Mutating a helical minibinder against elongation factor 1-beta

The surface in question belongs to elongation factor 1-beta from Pyrobaculum calidifontis. It spans several beta strands, the loops beside them and one side of a helix, and it mixes hydrophobic side chains with charged ones, most of them acidic.

The target sequence is: MSAEVALVYRVLPESVEVDVEKLKEAIVNRLAPKYKVDKVEVEEIGFGIKALRFYIRMPESDEYSSDEVEEILRSVEGVGGFELEYFSRLSF

The binder is an 80-residue miniprotein with two helices, and it starts as: GPSPEAIRLFRKRVRRATEFFQVVLLLAGKVFEKIMEAARRNGFTPEVIAALRQHAADMENLRRDIGRTFRRIKEDFLAQ

Predicted starting complex, target first:
């Protein structure tokens, strides 16, 4: 019986000139082959700065890790920083 | 008790939150610099430019204060 892990990552653009809608698409495209992205929210931080919040699910197994998710985030052009805002185990 | 992976994820969350807020403040500082450059180019009065400079200085002071707090958190609670 496999459990899942839910992760919520909040991502900042490298600069305010980064098109956050294109950044969102790039991140989803890099995650979606392996990680399920349930939802993406756009959050206005202030000063024209926007953050993207990604709701991600993965199986609780050796093949999947938050470390790999973070490597993917770092690989996408335009990512300035990110945080793991929330995580939980989903099991039945 | 929490699993070793849950403990590791919690520590990661705290570390990443510190890094995230530093990026937010750096971005805000860059926005204020651009606003001041634009104001100078568009001939705003010295009084307006001085006010903008004061806001940028206030933001930088805030960034340093918050940065010091996060460094203390790292040293007290997240250091190996």

Each variant is made from the working design, the best one so far, and compared with it. All structures and outcomes here are computed predictions, not measurements, and real binding may differ.

1. R16H/L27Q puts histidine in place of an arginine and polar glutamine in place of a leucine, both in the binder's first helix. The starting design has no reliable placement on the target, so none of its residues can be assigned contacts. The variant ranks just as poorly, and its own placement is also uncertain.

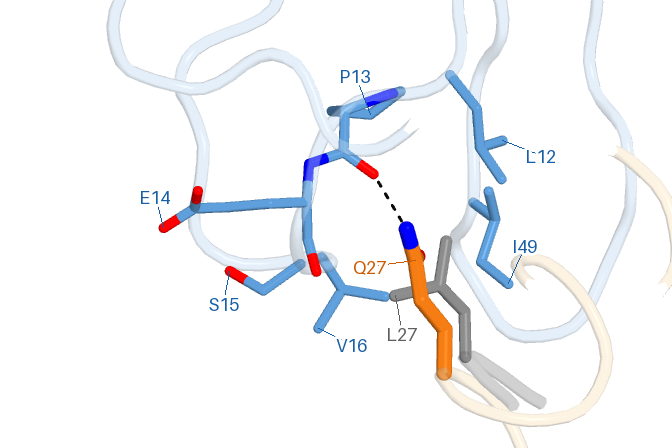
Binder mutation L27Q near target L12, V16 and I49, with the old side chain gray, the new one orange and target residues blue. These views use one predicted model apiece and draw its polar contacts as dashes; the text counts only contacts that most of the models share.

2. R16H/Q80S pairs the same histidine with a smaller polar residue at the binder's C-terminal tip. By the model, binding is no more likely. Histidine is shorter than arginine and mostly uncharged, but the exchange brings out no dependable interface here.

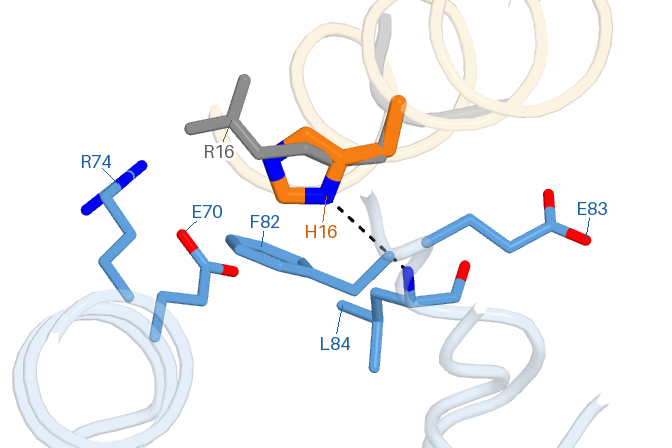
Binder mutation R16H with target E70, R74, F82, E83 and L84.

3. R8K/F20H/A28Y makes three changes along the first helix, keeping a positive charge, making one ring more polar and adding another ring. The ranking stays low. With no settled orientation, there is no telling whether either ring meets the target.

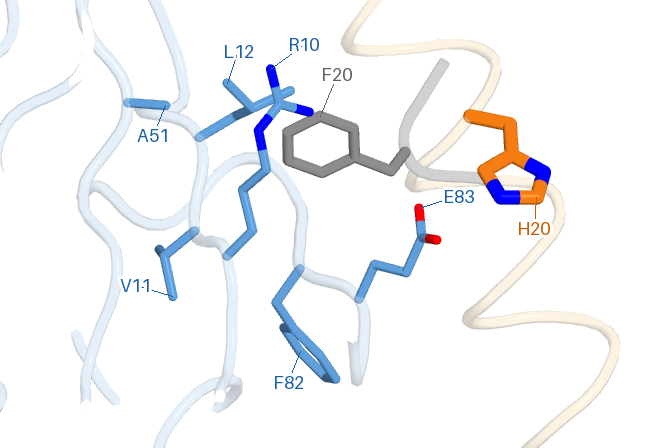
Binder mutation F20H among target R10, L12, F82 and E83.

4. R16Y/K34R trades a charge for an aromatic ring and swaps one basic residue for another farther along the first helix. It ranks no better than the start, and neither new side chain has an identifiable partner.

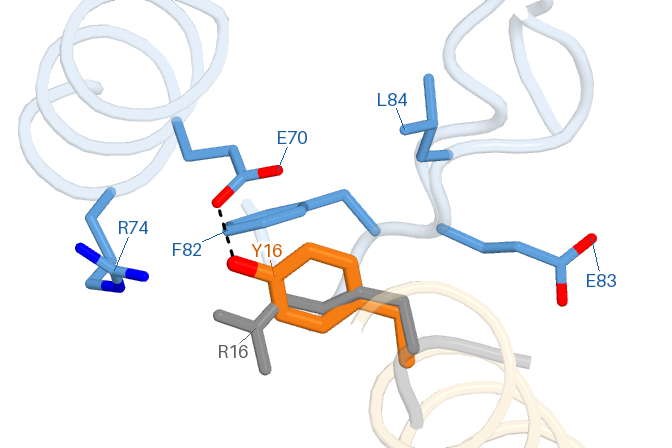
Binder mutation R16Y beside target E70, R74 and F82.

5. V23L/L27R/Q80S lengthens one hydrophobic side chain in the first helix, puts a charge one turn away and shortens the last residue. No benefit is predicted. Leucine generally suits a helix better than valine does, but this combination leaves the binder's position unresolved.

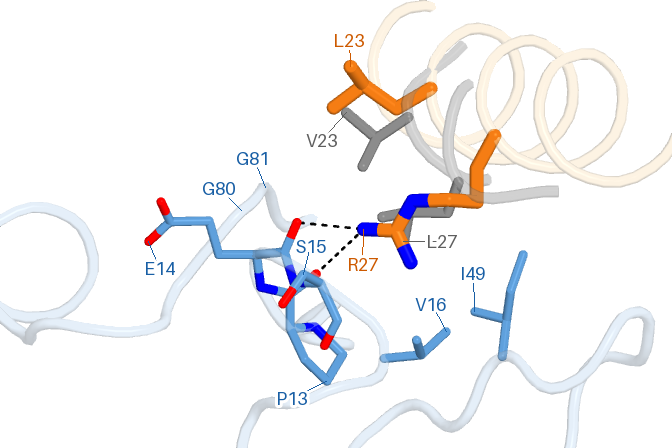
Binder mutations L27R and V23L near target P13, E14, I49 and G80.

6. R16Q/L27Q replaces both a charged and a hydrophobic residue of the first helix with glutamine. This variant fares as poorly as the working design. Glutamine can give and accept hydrogen bonds, though none to the target can be trusted here.

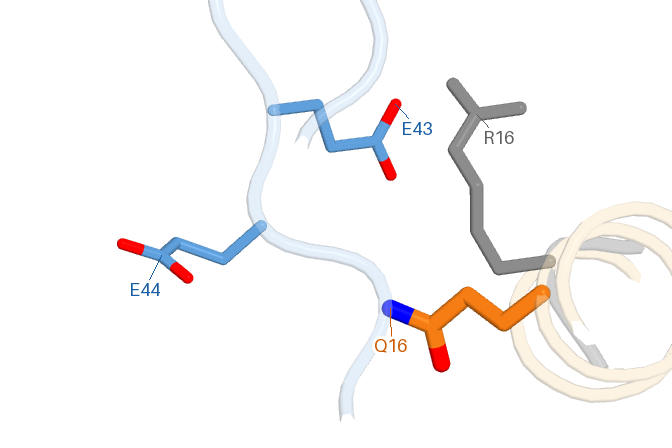
Binder mutation R16Q near target E43 and E44, with the old binder overlaid on the new pose.

7. K12Y/K34Y turns two widely spaced lysines of the first helix into tyrosines. The prediction remains poor. Giving up positive charge for aromatic surface at these sites produces no defined complex.

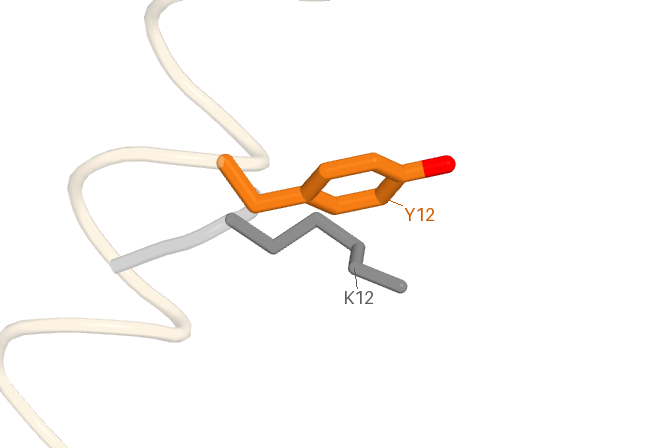
Binder mutation K12Y, with the old binder overlaid on the new pose and no target residue near enough to draw.

8. V23L/K34R combines two conservative mutations in the first helix, one hydrophobic and one basic. It ranks about level with the starting design, which remains the working design. Where it would sit on the target is still unclear.

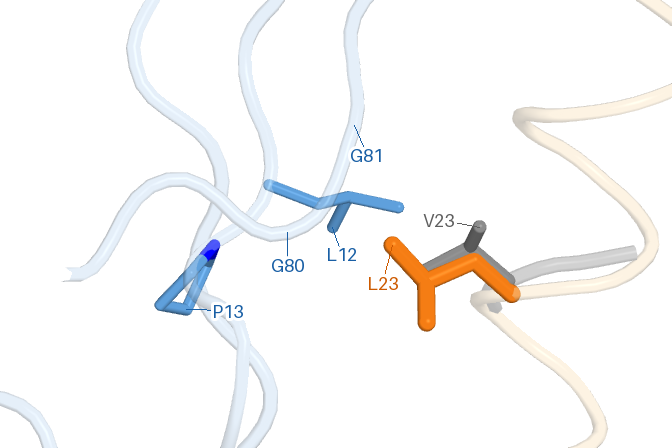
Binder mutation V23L with target L12, P13, G80 and G81.

9. F10S/R13H/F32L removes two phenylalanines and an arginine from the first helix in favor of smaller side chains. The model finds binding as unlikely as before and offers no credible contacts to interpret.

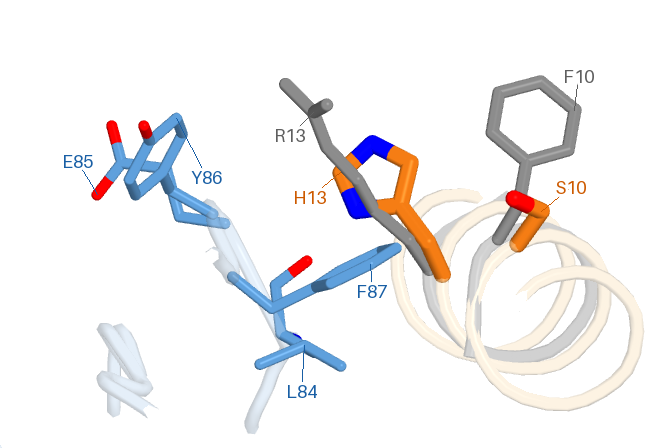
Binder mutations R13H and F10S beside target L84, E85, Y86 and F87.

10. V23L/V31T changes two valines in the first helix, one to the longer leucine and one to threonine, which is similar in shape but carries a hydroxyl. The result is equally poor, again without a firm binding position.

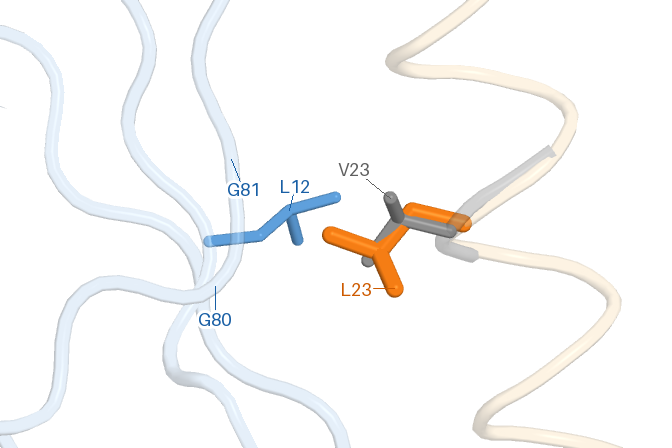
Binder mutation V23L near target L12, G80 and G81.

11. R16W/F20W places tryptophans on neighboring turns of the first helix. They are not predicted to strengthen binding. Large rings can bury much surface if they find a matching shape, and no such fit emerges.

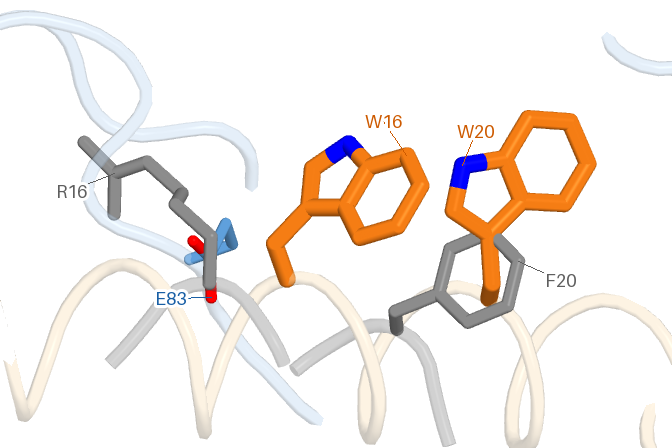
Binder mutations R16W and F20W near target E83, with the old binder overlaid on the new pose.

12. E37A/A38E moves a negative charge by one residue near the end of the first helix. The variant ranks as low as the start. The net charge is unchanged, and the docking stays ambiguous.

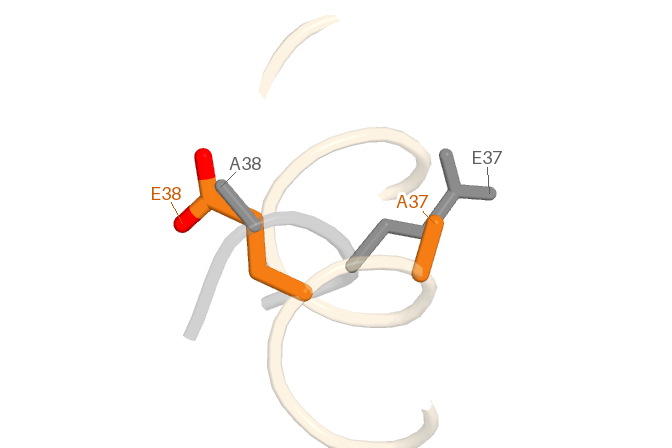
Binder mutations E37A and A38E, with no target residue close enough to show.

13. K12H/F20E takes a positive charge from the first helix and replaces a hydrophobic ring with an acid. Binding is no more likely, by the model, and no reliable contacts show how either change is accommodated.

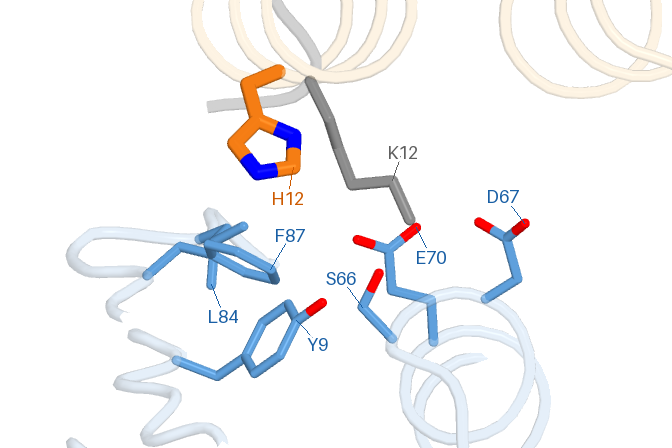
Binder mutation K12H among target S66, D67, E70 and F87.

14. E5R/R16Y reverses a charge near the start of the first helix and puts tyrosine at position 16. The ranking is just as poor, and the binder has no well-defined seat on the target.

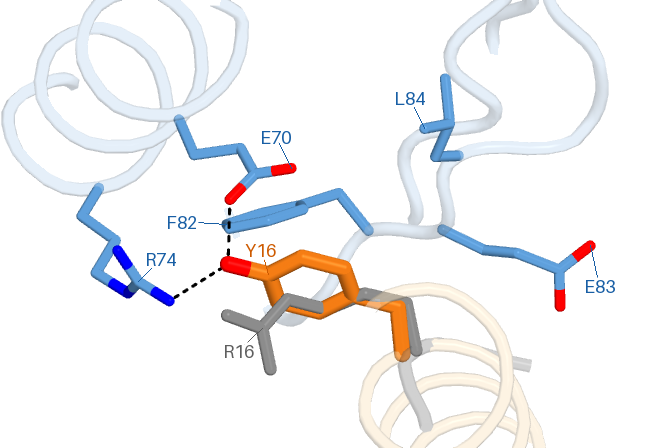
Binder mutation R16Y with target E70, R74, F82, E83 and L84.

15. A17K/A28D gives opposite charges to two first-helix alanines, neither of which has assignable contacts. The pair is predicted to be helpful, and the variant becomes the working design. Binder K17 forms a salt bridge with target E83, although it also lies near the positive target R10. Binder D28 rests against target F47. The salt bridge may help to position the helix, but the effects of the two mutations cannot be separated.

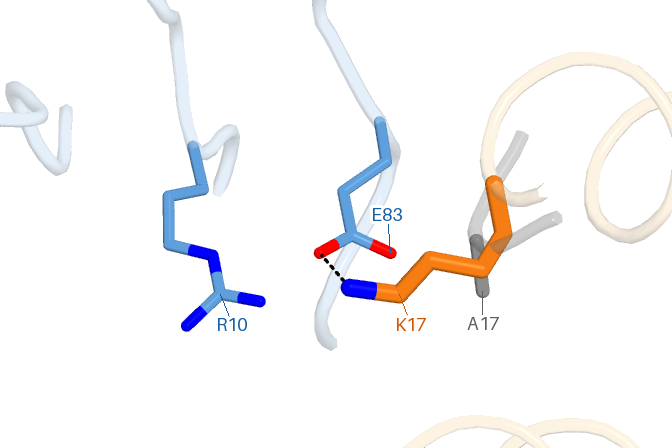
Binder mutation A17K with target R10 and E83.

16. R16H/D28A changes two interface residues. Binder R16 forms a salt bridge with target E70 and lies against F82 and E83, close to the like charge of target R74, while binder D28 touches target F47. The variant ranks far better and is carried forward. H16 contacts target E83 and hydrogen-bonds to the backbone of L84, and A28 keeps the F47 contact. Elsewhere, binder V31 meets target V16 and binder K34 pairs with target E17, while binder R13 loses its hold on target L84 and F87. Alanine probably suits a phenyl ring better than aspartate, whose charge is costly to shield from water, and histidine may ease repulsion from R74. Either could account for the gain, though R16H did not rescue variants 1 and 2.

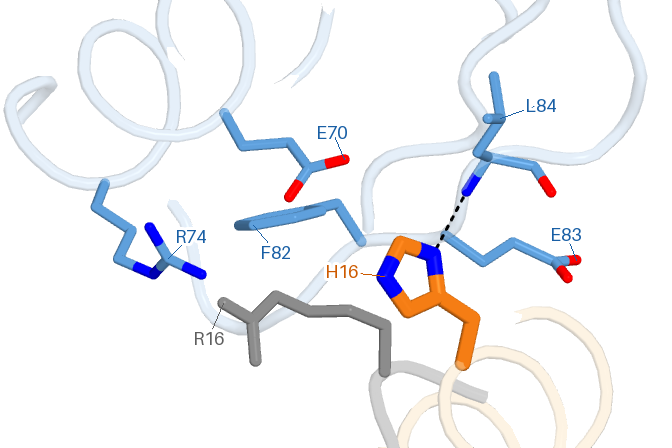
Binder mutation R16H beside target E70, R74, F82, E83 and L84.

17. K17A/V23L/R63E involves both helices. Binder K17 pairs with target E83 near R10, binder V23 lies against target L12 and G80, and binder R63, in the second helix, has no persistent target contact. Together the mutations are predicted to strengthen binding greatly, giving a new working design. A17 only grazes E83, L23 has the same partners as the valine, and E63 makes no steady contact. Binder R13 regains target F87 and its hydrogen bond to the L84 backbone, as binder H16 loses its own bond there. Binder V31 shifts from target V16 to F47, and the salt bridge from binder K34 disappears. Leucine may fill its site better, and removing lysine may relieve repulsion from R10. The contacts do not explain any contribution from R63E, but one cannot be excluded.

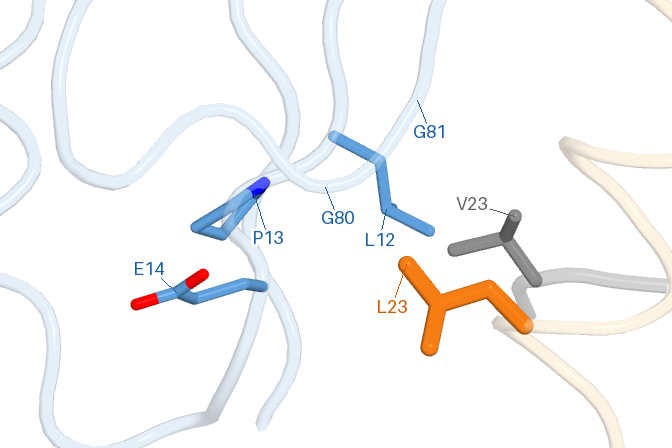
Binder mutation V23L among target L12, P13, E14, G80 and G81.

18. H16R/L23K puts positive charges where binder H16 touches target F82 and binder L23 touches target L12 and G80. The change is predicted to be harmless but brings no clear gain, so the working design stays. R16 again pairs with target E70, contacts F82 and E83, and sits near R74. K23 keeps the L12 contact and reaches target E14, making a salt bridge and a hydrogen bond to its backbone. Binder R13 adds a hydrogen bond to the backbone of target E85. Lysine's hydrocarbon stem plausibly stands in for leucine, while the new polar contacts may only repay the costs of shedding water and approaching R74.

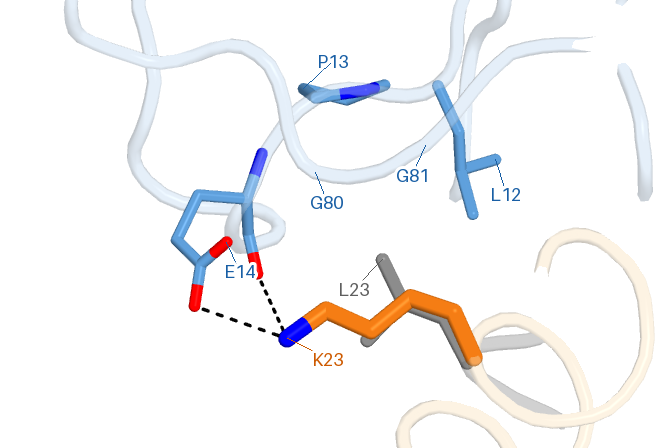
Binder mutation L23K with target L12, P13, E14, G80 and G81.

19. A17Y/F21W enlarges two first-helix residues that only brush the target, A17 at target E83 and F21 at target R10. By the model, this variant is far less likely to bind, and it is not kept. Y17 lies against E83, but W21 finds no steady partner. Binder K12 loses its packing against target E70, and binder R13 loses target F87 and its bond to the L84 backbone. Hydrogen bonds form from R13 to the backbone of target E85 and from H16 to that of L84, and binder K34 pairs with target E17. The added bulk may shift the helix out of its better fit, although which ring would be responsible is unknown.

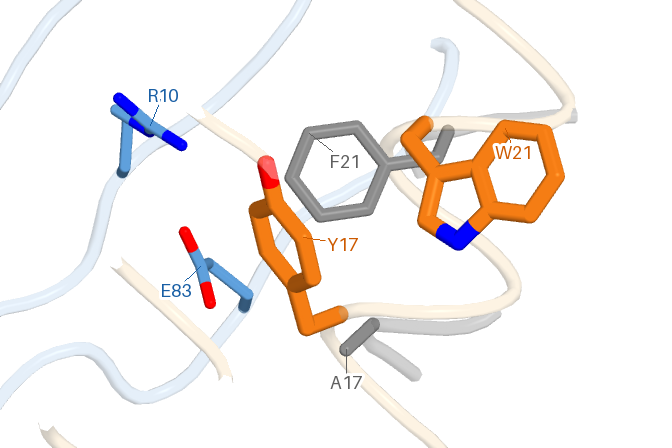
Binder mutations A17Y and F21W near target R10 and E83.

The best design overall is variant 17, which ranks far above the start and has a confidently predicted interface. Its sequence is: GPSPEAIRLFRKRVRHATEFFQLVLLLAGKVFEKIMEAARRNGFTPEVIAALRQHAADMENLERDIGRTFRRIKEDFLAQ

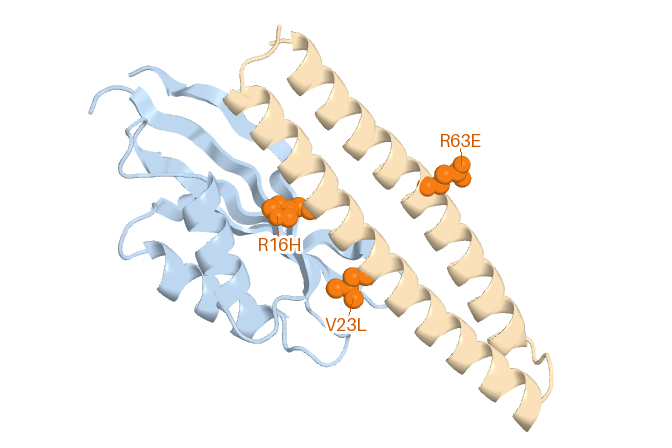
The whole final complex, with the target pale blue, the binder pale orange and the side chains changed by R16H/V23L/R63E as orange spheres.

Its net change is R16H/V23L/R63E, since both mutations from variant 15 have reverted to alanine. R16H and V23L each appear in variants that gain nothing, and variant 18 replaces both at little predicted cost, so neither can be called decisive. R63E is never tested alone.

Against this target, the predictions favor a helix with a hydrophobic face. Binder F20 lays an aromatic ring against target R10, L12, F82 and E83, while the aliphatic L23, V24 and L27 together cover target L12, G80, I45 and I49. Target F47 is surrounded by both binder helices, through V24, A28 and V31 in the first and H55, D58, M59 and L62 in the second. Binder L9 and R13 cover target F87.

Around this core, the favored design uses polar side chains with matching partners. Binder K12 pairs with target D67 and E70 and hydrogen-bonds to S66, and binder D65 pairs with target R10 despite the nearby E43. Binder R13, R72 and D58 hydrogen-bond to the target backbone at L84, E85 and F47, respectively. These roles are read from the modelled complex, and no variant isolates them.

The predictions accept histidine at binder position 16 with leucine at 23, or arginine with lysine, and they favor small alanines at 17 and 28. They argue against enlarging 17 and 21 together and, more tentatively, against keeping an acid at 28 beside target F47 or a positive charge at 17 beside target R10.